The target is a probable branched-chain-amino-acid aminotransferase from Alphaproteobacteria, or possibly one domain of it. The site combines a charged stretch near the N-terminus, a short strand, and the end of a helix with the loop that follows.

Target sequence: MTEPKRRDLEEVMAFDPEEGIADLDQHLNRLREQAEACGFDFDRHAARNELQAATFGRRKAGKARLVLSPTGAIAIELTGA

The binder is an antibody Fv, which starts as: VH: EVQLVQSGAEVKKPGASVKVSCKASGYTFTKFVIHWVRQAPGQGLEWIGGISIKSGRPFYRRKFQGRVTMTADTSTSTVYMELSSLRSEDTAVYYCARFSSSILTMYYWGQGTLVTVSS VL: DVQVTQSPSSLSASVGDRVTITCRSSESVYYFSGIYLLSWYLHKPGKAPQLLIYEVSNRASGVPDRFSGSGSGTDFTLTISSLQPEDFATYYCQQRDFITVTFGQGTKVEIK

Binder residues are marked HC (heavy chain) or LC (light chain), and unmarked residues belong to the target. Numbering runs sequentially along each chain. Structures and outcomes are computed rather than measured, with each change judged by its modelled interface. Each design is made from, and compared with, the best so far, called the baseline.

LC Ile35, in CDR-L1, only grazes Arg7. What does LC I35Q do?

Prediction: The replacement is neutral, and the baseline stays. Glutamine finds no steady partner, and the pose shifts, trading some heavy-chain contacts for others. This side chain probably contributes little.

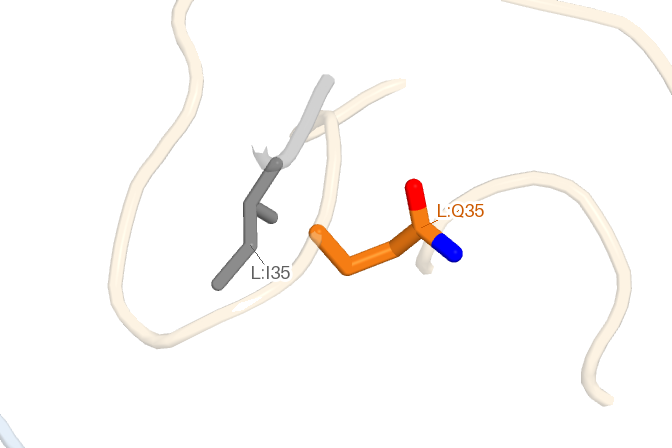
LC I35Q, with the old binder laid onto the new pose and no target residue near enough to draw; close-ups show old side chains in gray, new ones in orange and target residues in blue. Throughout, dashed lines are the polar contacts of just the one model drawn; some don't hold up in repeat predictions, and the text doesn't count them.

HC Arg57, in CDR-H2, forms a salt bridge with Glu36 but lies near the like-charged Arg32. LC Tyr31, in CDR-L1, rests against Leu9. How does HC R57H + LC Y31Q fare?

Prediction: It ranks lower and is dropped. No reliable pose emerges. Losing the salt bridge or the aromatic cover over Leu9 could be responsible, but the two cannot be separated.

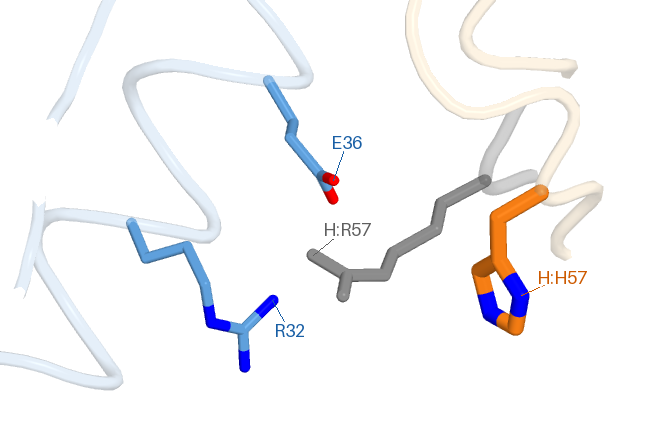
HC R57H, with Arg32 and Glu36.

HC Ser52, in CDR-H2, touches Glu36, and HC Phe99, in CDR-H3, lies against Cys38. What follows from HC S52Y + HC F99D?

Prediction: Predicted affinity falls, so the baseline stands. The binder cannot be placed with confidence. Tyrosine may crowd the helix, while aspartate would put a charge against a nonpolar side chain.

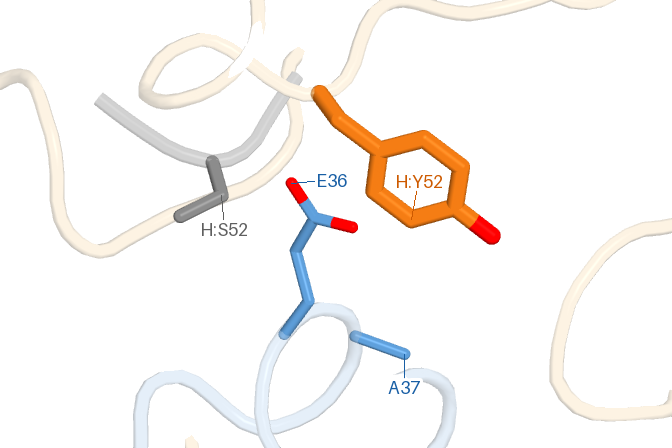
HC S52Y, with Glu36 and Ala37.

HC Ser101, in CDR-H3, contacts Phe40, while LC Tyr31 covers Leu9. What happens with HC S101D + LC Y31E?

Prediction: The pair is deleterious and is set aside. The pose is uncertain, but carboxylates plausibly suit these nonpolar partners poorly.

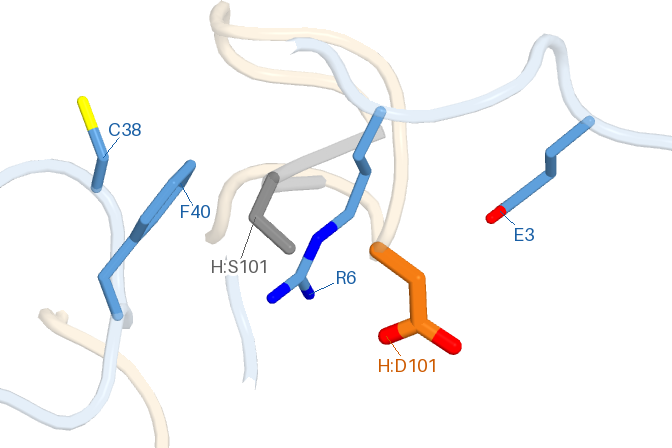
HC S101D, with Glu3, Arg6, Cys38 and Phe40.

In CDR-H3, HC Ser102 brushes the stretch from Glu3 to Arg7 and HC Ile103 meets Pro4. LC Phe98, in CDR-L3, contacts Leu9, Gln34 and Cys38. Where does HC S102A + HC I103V + LC F98L rank?

Prediction: It ranks about level with the baseline, which is retained. Alanine's backbone hydrogen-bonds to Arg7, valine loses Pro4, and leucine keeps the phenylalanine's partners. An aromatic ring appears dispensable at LC position 98.

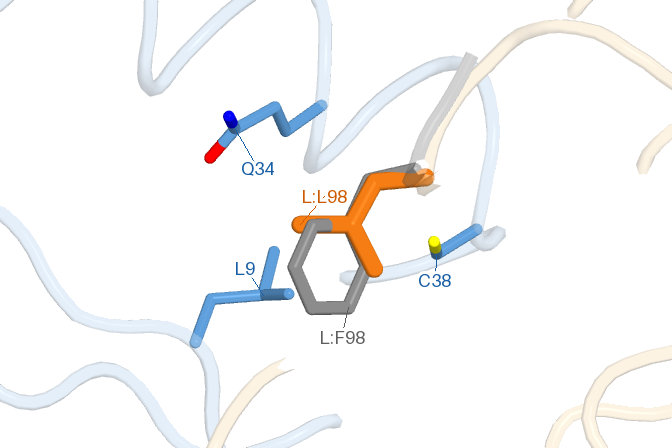
LC F98L, with Leu9, Gln34 and Cys38.

LC Phe32, in CDR-L1, leans on Glu10, and LC Phe98 sits among Leu9, Gln34 and Cys38. What is the effect of LC F32Y + LC F98T?

Prediction: The pair is predicted to boost binding and becomes the baseline. Tyrosine packs against Leu9 and Glu10 and hydrogen-bonds to the backbone of Asp8 and Glu10. Threonine meets Arg30 and hydrogen-bonds to Glu33. The pose shifts, bringing CDR-H1 onto Arg6 and taking HC Ser101 off Phe40. Hydroxyl groups seem to suit these polar surroundings, though neither replacement can be credited alone.

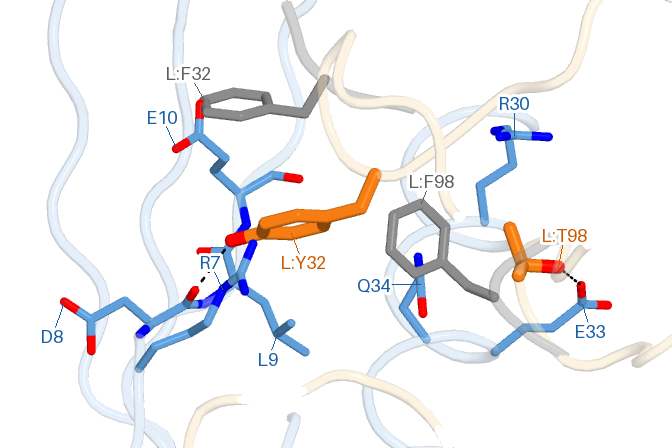
LC F32Y + LC F98T, with the old binder laid onto the new pose, beside Asp8, Leu9, Glu10, Arg30 and Glu33.

HC Phe59 in CDR-H2 touches Glu36, HC Leu104 in CDR-H3 lies against Arg7 and Leu9, and LC Ile99 in CDR-L3 meets Glu36 and Ala37. How does HC F59L + HC L104I + LC I99T compare?

Prediction: It scores far below the baseline and is discarded. No dependable pose is found. Shrinking or reshaping three hydrophobic side chains at once may loosen the fit.

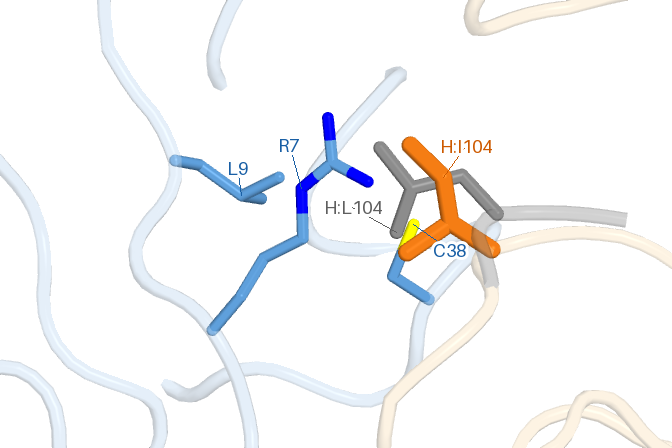
HC L104I, laid onto the earlier design's pose, with Arg7, Leu9 and Cys38.

LC Ser33, in CDR-L1, rests against Glu10 and hydrogen-bonds to it. What does LC S33N do?

Prediction: It is predicted to diminish binding, so the baseline holds. The pose is unresolved. In this baseline, the longer amide may be unable to reproduce serine's hydrogen bond.

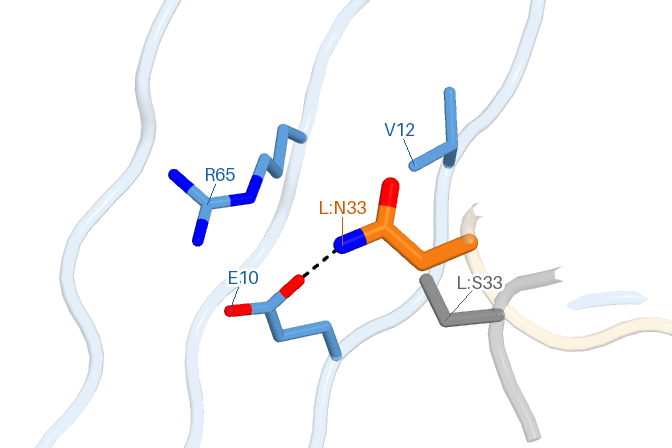
LC S33N, with Glu10, Val12 and Arg65.

HC Lys31, in CDR-H1, hydrogen-bonds to Arg6 through its backbone. What follows from HC K31D?

Prediction: Predicted affinity rises, and the replacement is carried forward. Aspartate keeps the backbone bond, packs against Arg6 and forms a salt bridge with it. HC Tyr108 also gains a hydrogen bond to Glu3. Turning a like charge beside the arginine into an opposite one is the likely reason.

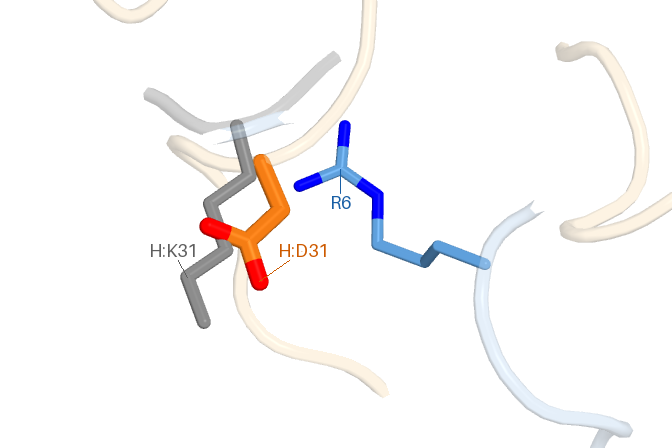
HC K31D, with Arg6.

HC Ser101 now nestles against Glu3 and Arg6. Its backbone hydrogen-bonds to Glu3 and to the Arg7 backbone, and its hydroxyl to the Pro4 backbone. How does HC S101D fare alone?

Prediction: It is strongly deleterious and is dropped. Aspartate keeps only the Arg7 hydrogen bond and sits near the negative Glu3, while HC Asp31 loses its salt bridge. Repulsion and the missing hydroxyl probably unsettle the network together.

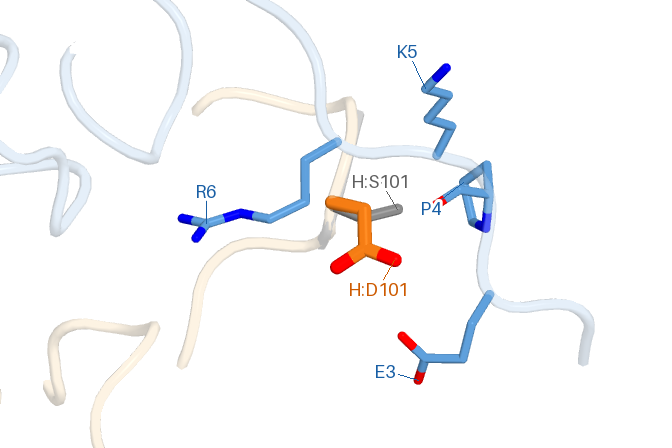
HC S101D, with Glu3, Pro4, Lys5 and Arg6.

LC Leu37, in CDR-L1, makes glancing contact with Gln34. What happens with LC L37M?

Prediction: The design ranks lower, and leucine stays. Methionine has no steady partner, and the backbone of LC Tyr30 loses a hydrogen bond to Arg30. Leucine may act indirectly, supporting the loop's shape.

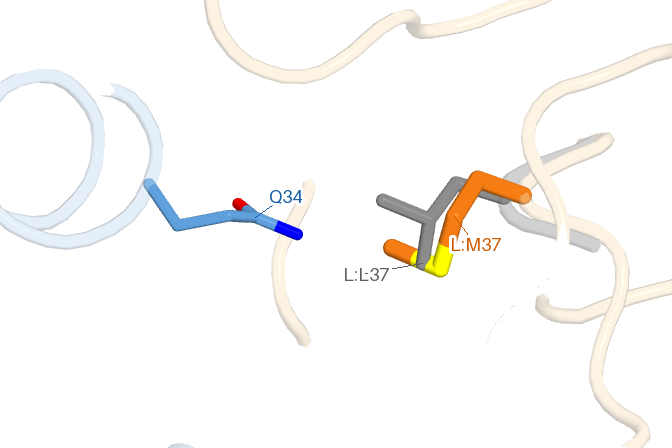
LC L37M, with Gln34.

In CDR-H1, HC Asp31 holds Arg6 by a salt bridge and a backbone hydrogen bond, and HC Phe32 leans on the same arginine. HC Ser100, in CDR-H3, skims Glu3. Where does HC D31N + HC F32S + HC S100G rank?

Prediction: It ranks far lower and is not kept. Asparagine merely touches Arg6, and neither serine nor glycine makes steady contact. Stripping both charge and ring from around Arg6 is a likely cost, and glycine may also slacken CDR-H3.

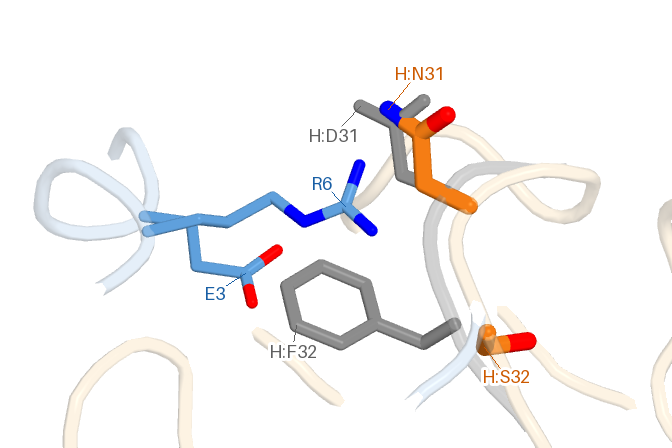
HC D31N + HC F32S, with Glu3 and Arg6.

HC Phe32 contacts Arg6, LC Tyr32 now lies over Glu10 and Val12, and LC Asp97, in CDR-L3, forms a salt bridge with Arg30. What is the effect of HC F32D + LC Y32S + LC D97N?

Prediction: Predicted affinity falls sharply, leaving the baseline in place. HC Asp32 finds no steady partner, and HC Asp31 loses its backbone bond to Arg6. LC Ser32 hydrogen-bonds to Glu10, while LC Asn97 only brushes Gln34. Removing two aromatic rings may cost more than the new hydrogen bonds return, though no replacement is isolated.

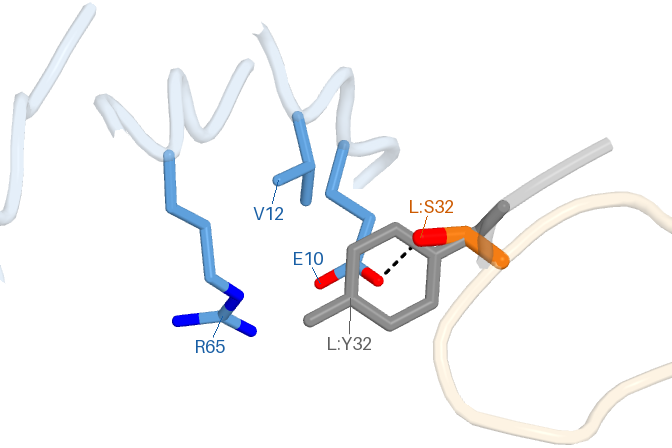
LC Y32S, with Glu10, Val12 and Arg65.

HC Val33, in CDR-H1, sits against Ala37 and Cys38. LC Ser33 no longer has a steady contact, and LC Asp97 pairs with Arg30. How does HC V33A + LC S33N + LC D97Y compare?

Prediction: It scores above the baseline and replaces it. All three new residues touch the target only lightly, and the Arg30 salt bridge is gone, so their own contacts do not explain the gain. HC His35 and HC Ser52 gain packing against Ala37 and Glu36, respectively, perhaps because alanine lets the helix settle closer. LC S33N, deleterious alone earlier, may be tolerated because serine had already lost its bond to Glu10.

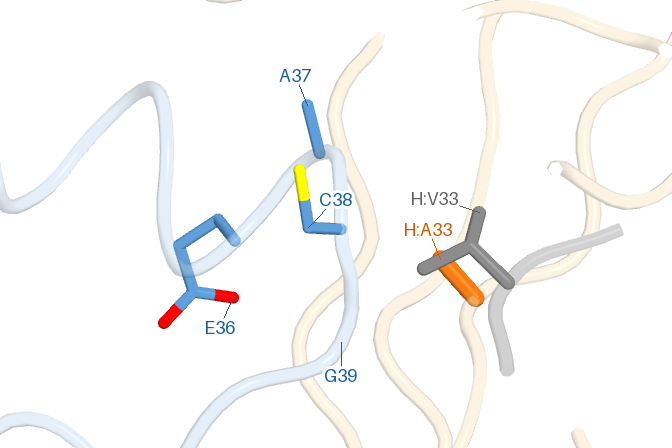
HC V33A, with Glu36, Ala37, Cys38 and Gly39.

HC Ser101 still hydrogen-bonds to Glu3, Pro4 and Arg7. What does HC S101Y do?

Prediction: It is predicted to diminish binding greatly and is rejected. Tyrosine contacts Pro4 and Arg6 but keeps only the Arg7 hydrogen bond, and HC Leu104 leaves Leu9. Since uncharged tyrosine fares poorly like aspartate, serine's small size and well-placed hydroxyl probably matter.

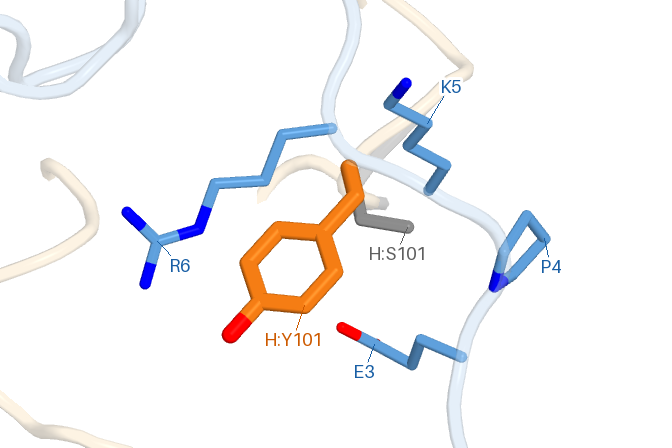
HC S101Y, with Glu3, Pro4, Lys5 and Arg6.

The best design carries HC K31D + HC V33A + LC F32Y + LC S33N + LC D97Y + LC F98T. It ranks far above the start, with a confidently predicted interface.

Final sequence: VH: EVQLVQSGAEVKKPGASVKVSCKASGYTFTDFAIHWVRQAPGQGLEWIGGISIKSGRPFYRRKFQGRVTMTADTSTSTVYMELSSLRSEDTAVYYCARFSSSILTMYYWGQGTLVTVSS VL: DVQVTQSPSSLSASVGDRVTITCRSSESVYYYNGIYLLSWYLHKPGKAPQLLIYEVSNRASGVPDRFSGSGSGTDFTLTISSLQPEDFATYYCQQRYTITVTFGQGTKVEIK

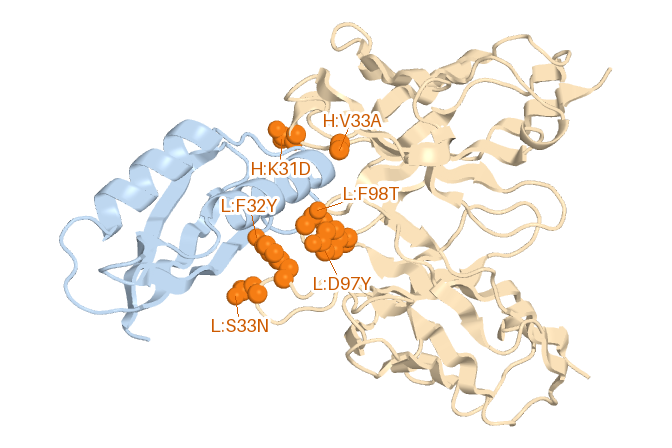
The final complex, with the target pale blue, the binder pale orange and side chains that differ from the start as orange spheres.

The predictions favor a binder that grips the target's N-terminal stretch. That means a small hydroxyl side chain at HC Ser101 and, around Arg6, an acid at HC Asp31 and probably a ring at HC Phe32. HC Arg98 and LC Glu55 supply opposite charges for Glu3 and Arg7.

Along the strand and helix, they favor LC Tyr32 against Leu9 and Glu10 together with LC Thr98 hydrogen-bonding to Glu33. Hydrophobic HC Leu104 and HC Phe99 cover Leu9 and Cys38, while basic HC Arg57 and HC Lys54 pair with Glu36 and Asp41. HC Ala33, LC Asn33 and LC Tyr97 are supported only as a group.

The predictions argue against an acid or a bulky ring at HC position 101, methionine at LC position 37, and combinations that strip away the packing around Arg6, Leu9 or the end of the helix.